Student: A glutamate on one of the target's helices sits among several of this nanobody's loop residues. What surrounds it?

The target is a DUF211 domain-containing protein from a Thermoproteota archaeon: MLLGLSSNSKEDSNKKISITRLVFDVVKPHKPDIVELSEAIAKLNGVKRVDIDVKDYDSNIERLRLVTVGDSLDLEIIKKTIKEYGGNVASLDGVSTLGESEEEK

The starting nanobody is: QVQLQESGGGSVQPGGSLTLSCAASGYTEDLLAMGWFRQAPGKENEGVAAIYLVVGGTTYADSVKGRFTISRDNAKDTVYLRMNSLKPEDTAIYYCASSEDGGFWDGRNLYWGQGTQVTVSS

The predicted pose of the binder on its target:
């Protein structure tokens, strides 16, 4: 008897779904700067590239388009890192997800 | 909830070095950042350095870049500020601070230590 259905691991059950790109609209104070923020996000597991563009700013804040690219990106840890650096995610503006196949970029 | 204890302050000649430490105790599991502010006589409180506890990144005030280094021990409850090439303008009370909710540099919603004096004079 036994079904040990519960024995499969998470890796095993989902080599299929991988978030590979997330695009955020972020508002943050000027410090820390976008270089420091980009480096912090780039250190996270699965992240391979971070692109940050300043879209608008005033004397107190800047508005960013923040793109992360990688494998199996963890939305919650990326949002936490942004918050750690004083940012507020105003919206999630884009997502790319791979099913099971690896595709070229 | 969180208590911060600074140590390592003192007097030093220009060009000298000091290392400050800050031990956090209490409920430290939710801390996101730790770091240092300073207040010189007659001046506003200003941020000096921060370390971000989830990622390990560091950020510095422009006036101390290249001279000061913030670090933490493996247990994450103690941070250090190594201050090299000290100048008279670095004379201040240095306060350890920590954040649970981000935005360390704006000074909001921080836990604060009691401060330690650093004096740089010939």
């Amino acid at each position: 008897m036994l079904l040990g259905l519960s024995s499969n691991s998470k890796e095993d059950s989902n080599k299929k779904i991988s978030i590979t790109r997330l695009v955020f609209d972020v508002v943050k104070p000027h410090k820390p700067d976008i270089v420091e923020l980009s480096e912090a996000i780039a250190k996270l597991n699965g992240v391979k590239r971070v692109d940050i563009d300043v879209k608008d700013y005033d004397s107190n804040i800047e508005r960013l388009r923040l793109v992360t690219v990688g494998d199996s990106l963890d939305l919650e840890i990326i949002k936490k890192t942004i918050k750690e650096y004083g940012g507020n995610v105003a919206s999630l503006d884009g997502v790319s997800t791979l099913g099971e196949s690896e595709e070229e970029k | 909830q969180v208590q911060l204890q600074e140590s390592g302050g003192g007097s030093v000649q220009p060009g000298g070095s000091l290392t400050l430490s800050c031990a956090a105790s209490g409920y430290t599991e939710d801390l996101l950042a730790m770091g240092w502010f300073r207040q010189a006589p007659g001046k506003e409180n200003e941020g000096v350095a921060a370390i971000y506890l989830v990622v390990g990144g560091t950020t510095y005030a422009d006036s101390v870049k290249g001279r000061f280094t913030i670090s933490r021990d493996n247990a994450k409850d103690t941070v250090y500020l190594r201050m090299n090439s000290l100048k008279p303008e670095d004379t201040a009370i240095y306060y350890c601070a920590s954040s649970e909710d981000g935005g360390f540099w704006d000074g909001r919603n921080l836990y604060w230590g009691q401060g330690t004096q650093v004096t740089v004079s010939s």

Tutor: That is Glu84, counting sequentially along each chain rather than by an antibody scheme. All structures and outcomes here are computed, not measured. The binder's Leu32 in CDR1 and Tyr52 and Val54 in CDR2 rest against Glu84, and Val54 also makes a backbone hydrogen bond to it. Elsewhere, the binder's framework Tyr60 makes one to target Lys31.

Student: Consider Tyr52Gln in the binder. Does it raise, lower, or preserve predicted binding?

Tutor: It lowers it sharply. Tyr52 lies against target Pro32, Glu84 and Tyr85, whereas the variant has no reliable placement. Glutamine probably cannot replace the ring's broad surface.

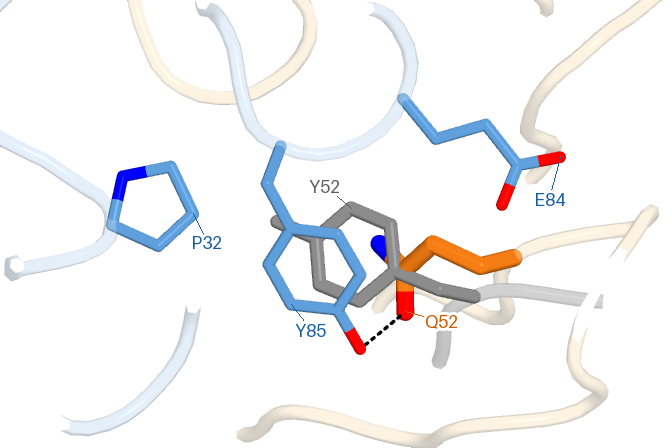
Tyr52Gln, with the old side chain gray, the new one orange, and target Pro32, Glu84 and Tyr85 blue. In every panel, a dashed line is a polar contact in that particular model; the text goes by what most predictions agree on, which may be fewer bonds.

Student: Is Val55Leu predicted to strengthen or weaken binding?

Tutor: To weaken it greatly. This CDR2 valine nestles against target Ala40, Leu44 and Thr81, and with leucine no convincing complex emerges. Both are hydrophobic, so the extra bulk may be the problem.

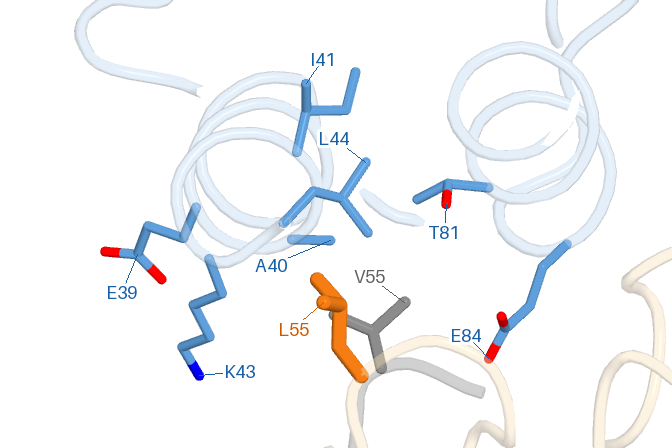
Val55Leu beside target Ala40, Leu44 and Thr81.

Student: How would you sort Gly103Gln + Trp105Asp: stronger binder, weaker binder, or no change?

Tutor: A much weaker binder, by prediction. In CDR3, Gly103 grazes target Lys83, Glu84 and Gly86, while Trp105 covers Lys31 and Pro32. The variant's placement is uncertain. Losing the large ring could explain that, but this step cannot separate the substitutions.

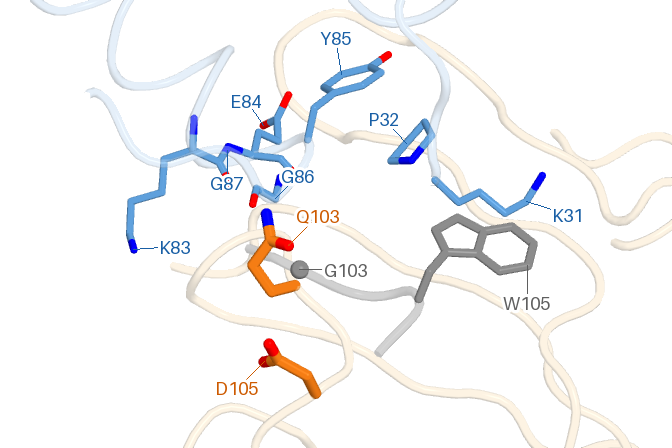
Gly103Gln + Trp105Asp laid onto the earlier design's pose, near target Lys31, Pro32, Glu84 and Gly86.

Student: Which better describes Gly102Arg: stronger or weaker than the baseline, our best design so far?

Tutor: Far weaker, as modelled. This CDR3 glycine only brushes target Lys83 and Glu84, and the arginine variant finds no dependable fit. Although arginine can pair with glutamate, this spot may need glycine's smallness or flexibility.

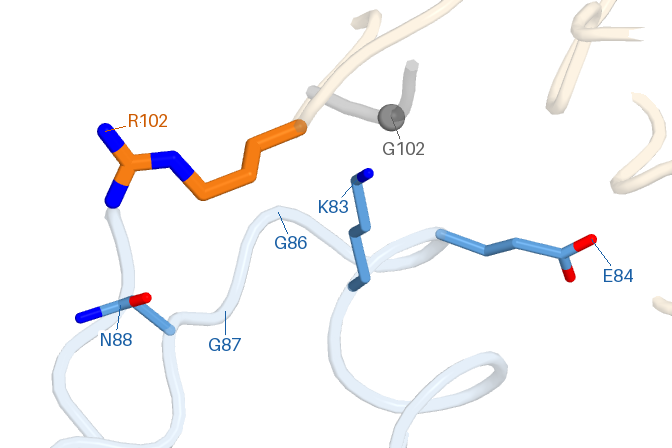
Gly102Arg near target Lys83, Glu84 and Gly86.

Student: Does Thr59Leu make the association less stable?

Tutor: Yes, it is predicted to be much less stable, so the starting design remains the baseline. Thr59 in CDR2 meets target Pro32 and Glu36; leucine's contacts cannot be assigned. A small polar side chain plausibly suits that charged neighbour better.

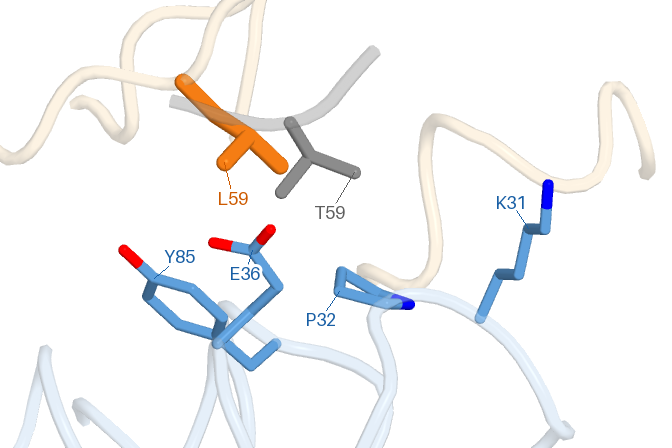
Thr59Leu beside target Pro32 and Glu36.

Student: Would you expect Val55Ala + Asp106Leu to loosen the binder's hold?

Tutor: No, the predicted hold tightens greatly, and both substitutions enter the baseline. Ala55 trades valine's packing for a backbone hydrogen bond to target Glu84. In CDR3, Asp106 has no consistent partner, but Leu106 rests on target Pro29. Binder Thr59 also gains a hydrogen bond to target Glu36, while binder Tyr52 leaves target Pro32. Alanine may let CDR2 settle differently while leucine adds nonpolar contact, but neither can take the credit alone.

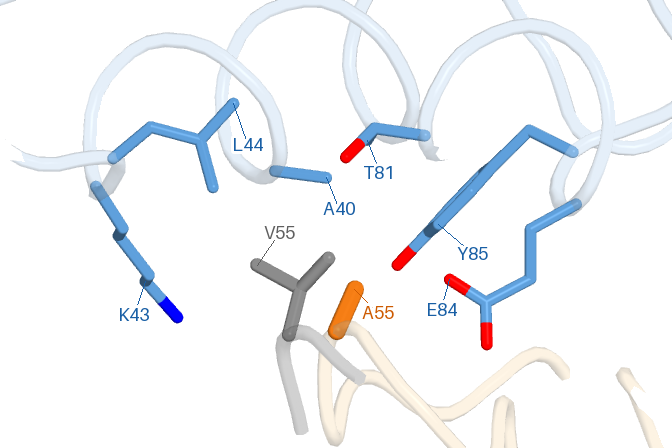
Val55Ala among target Ala40, Leu44, Thr81 and Glu84.

Student: Take Leu53Thr. Does it raise, lower, or preserve binding?

Tutor: It roughly preserves predicted binding, and the baseline keeps leucine. Either residue at this CDR2 position makes a backbone hydrogen bond to target Glu84, which may explain the tolerance. Binder Trp105 regains contact with target Pro32, without evident benefit.

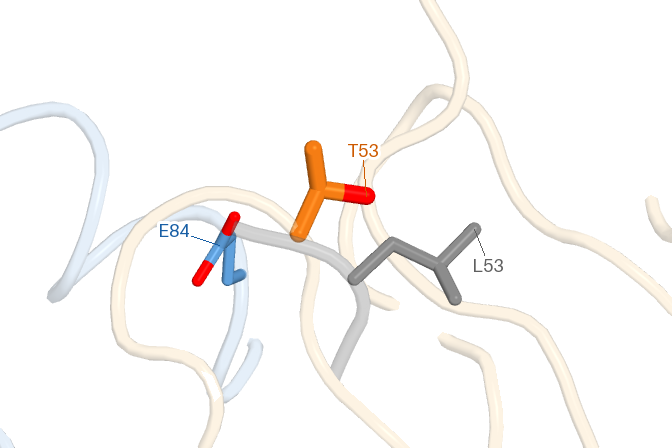
Leu53Thr beside target Glu84.

Student: Is Ala33Val predicted to strengthen or weaken binding?

Tutor: To strengthen it, so valine is carried forward. Ala33 in CDR1 makes no lasting contact, whereas valine reaches target Glu84. Its added methyl groups probably fill a small gap.

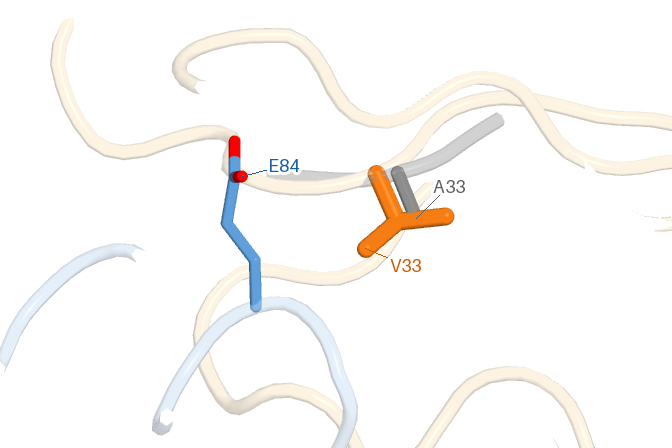
Ala33Val beside target Glu84.

Student: Where does Tyr52Ser belong: stronger binder, weaker binder, or no change?

Tutor: It is predicted to be a far weaker binder. The baseline's tyrosine lies against target Glu84 and Tyr85, and the serine variant cannot be placed with confidence. Serine keeps a hydroxyl, but presumably lacks the ring's reach and surface.

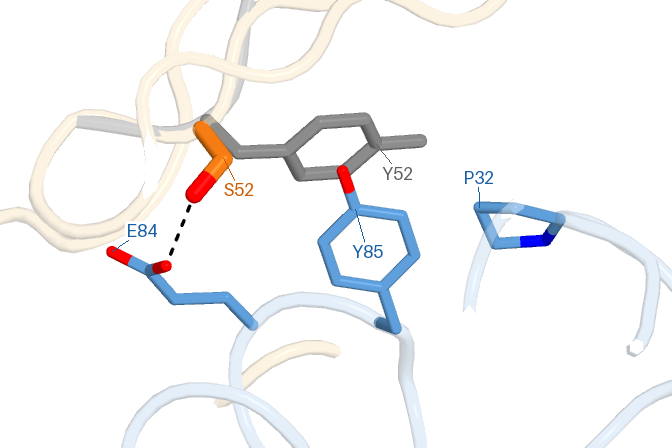
Tyr52Ser near target Pro32, Glu84 and Tyr85.

Student: Is Trp105Asp alone a stronger or weaker binder than the baseline?

Tutor: A much weaker one, in the prediction. Tryptophan leans on target Lys31, while aspartate leaves the complex undefined. An opposite charge seems a poor replacement for a ring against that lysine. This substitution could also account for the earlier result with Gly103Gln, although the baseline differs.

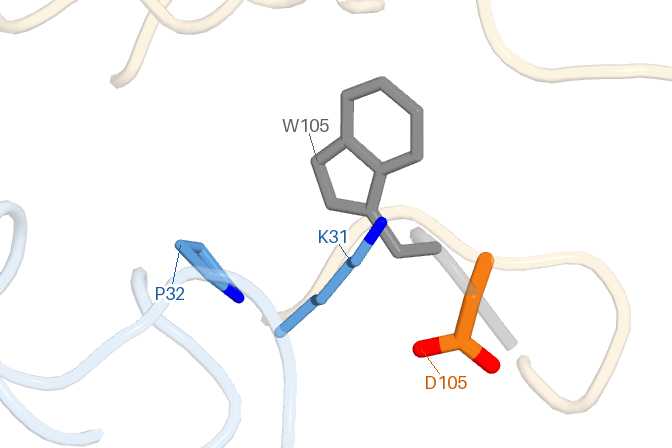
Trp105Asp beside target Lys31 and Pro32.

Student: Does Leu53Met + Ala55Ile destabilize the association?

Tutor: Yes, computed stability falls steeply. Both baseline residues make backbone hydrogen bonds to target Glu84, and the variant has no trustworthy arrangement. Crowding at position 55 would agree with Val55Leu, but methionine may contribute too.

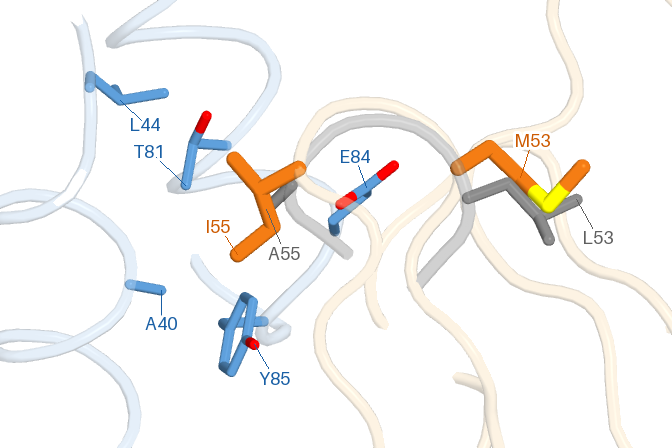
Leu53Met + Ala55Ile near target Ala40, Leu44, Thr81 and Glu84.

Student: Would you expect Gly57Tyr to loosen the hold?

Tutor: Yes, the modelled hold loosens greatly. Gly57 in CDR2 just skims target Tyr85, and with tyrosine no clear binding position appears. The ring may not fit, or the loop may need a shape that glycine allows.

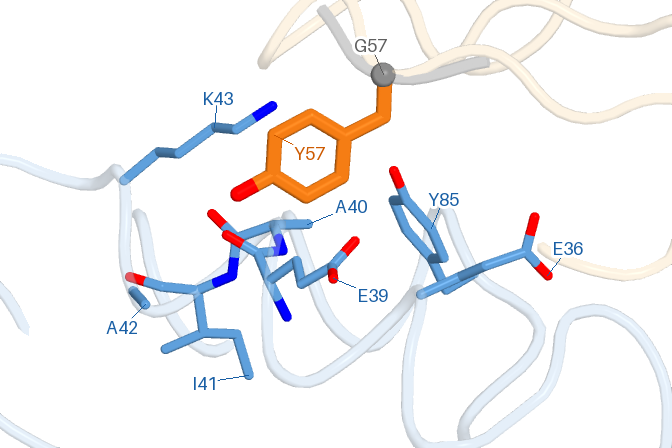
Gly57Tyr laid onto the earlier design's pose, near target Glu36, Glu39, Ala40 and Tyr85.

Student: Consider Gly103Lys. Is binding raised, lowered, or preserved?

Tutor: Predicted binding is raised, and lysine joins the baseline. Gly103 has no persistent contact going into this step. Lys103 packs against target Gly86 and hydrogen-bonds to its backbone and to target Asn88. Binder Gly102 also gains a backbone-to-backbone hydrogen bond with Gly86. A long side chain that donates hydrogen bonds seems well suited to this polar stretch.

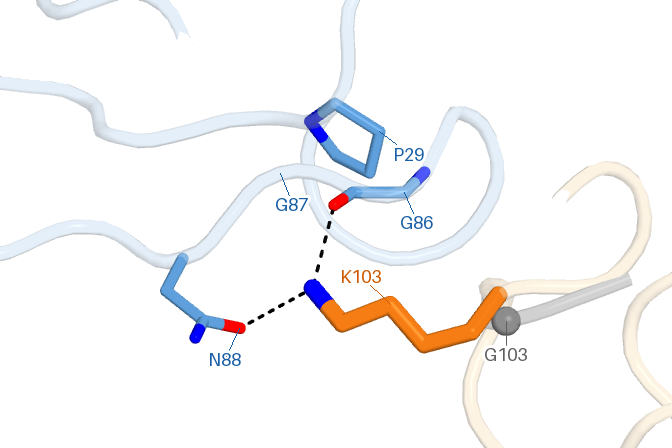
Gly103Lys near target Pro29, Gly86, Gly87 and Asn88.

Student: Is Tyr52Leu predicted to strengthen or weaken binding?

Tutor: To weaken it severely. Tyrosine's packing against target Glu84 and Tyr85 gives way to an uncertain complex. Together with glutamine and serine, this suggests that neither polarity nor hydrophobicity alone replaces the flat ring with its hydroxyl.

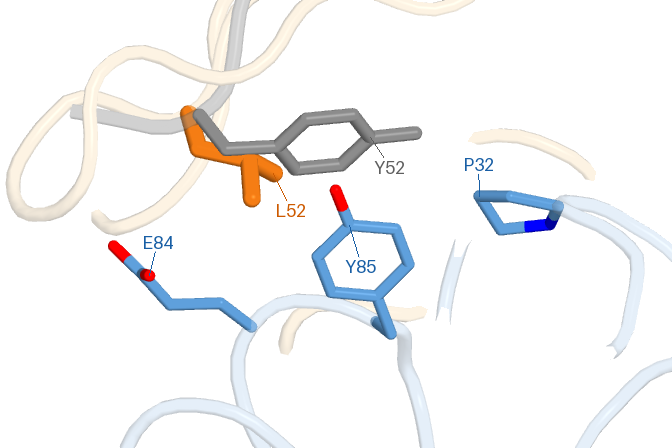
Tyr52Leu near target Pro32, Glu84 and Tyr85.

Student: Which bin takes Val33Phe + Leu106Asn: stronger, weaker, or no change?

Tutor: Much weaker, as computed. In the baseline, Val33 now only lightly touches target Glu84, and Leu106 sits on target Pro29. The variant's contacts are unresolved. Phenylalanine may overfill the gap, asparagine may sacrifice nonpolar packing, or both.

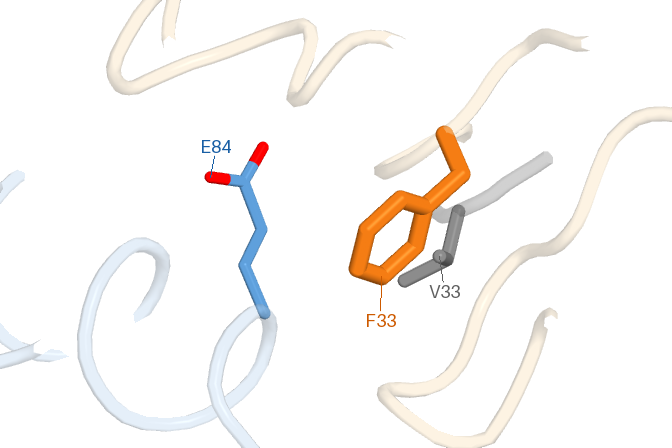
Val33Phe beside target Glu84.

Student: Which better describes Arg108Glu: stronger than the baseline, or weaker?

Tutor: Neither; it is predicted to bind about equally, and arginine stays. Neither residue at this CDR3 position steadily engages the target, which probably explains why reversing the charge matters so little.

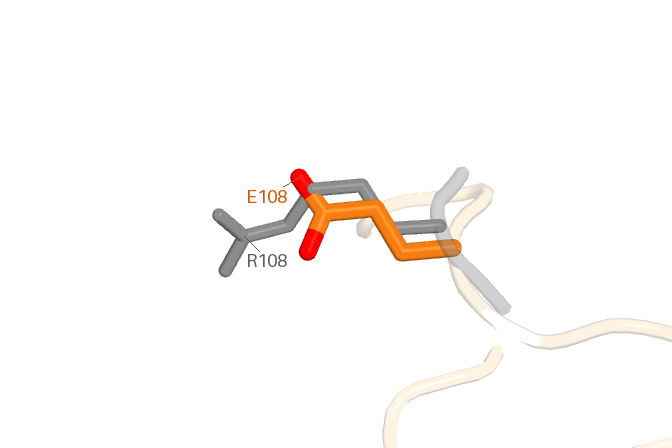
Arg108Glu, with no target residue close enough to be drawn.

Student: Which design is best overall?

Tutor: The one carrying Ala33Val + Val55Ala + Gly103Lys + Asp106Leu. Its predicted binding is far better than the starting design's, and its interface is modelled with confidence.

Its sequence is: QVQLQESGGGSVQPGGSLTLSCAASGYTEDLLVMGWFRQAPGKENEGVAAIYLVAGGTTYADSVKGRFTISRDNAKDTVYLRMNSLKPEDTAIYYCASSEDGKFWLGRNLYWGQGTQVTVSS

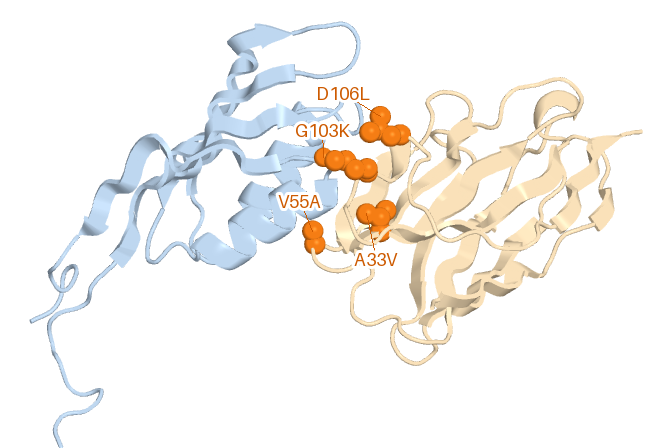
The whole final complex, with the target pale blue, the binder pale orange, and side chains that differ from the start as orange spheres.

Student: What does this target want from a binder?

Tutor: The predictions favor enclosing target Glu84 with the binder's Leu32, Tyr52 and Val54, supported by backbone hydrogen bonds from positions 53 to 55. They favor keeping the aromatic Tyr52 against target Tyr85 and Trp105 against target Lys31, with the small polar Thr59 beside target Glu36. Lysine suits position 103, reaching target Gly86 and Asn88, and the modest bulk of valine suits 33. A small Ala55 and a hydrophobic Leu106, the latter on target Pro29, are favored as a pair.

They argue against removing either aromatic ring, putting large side chains in place of binder Gly57 or Gly102, placing leucine at 59, or going beyond valine's size at 55. Threonine at 53 and glutamate at 108 appear tolerated, but offer no predicted gain.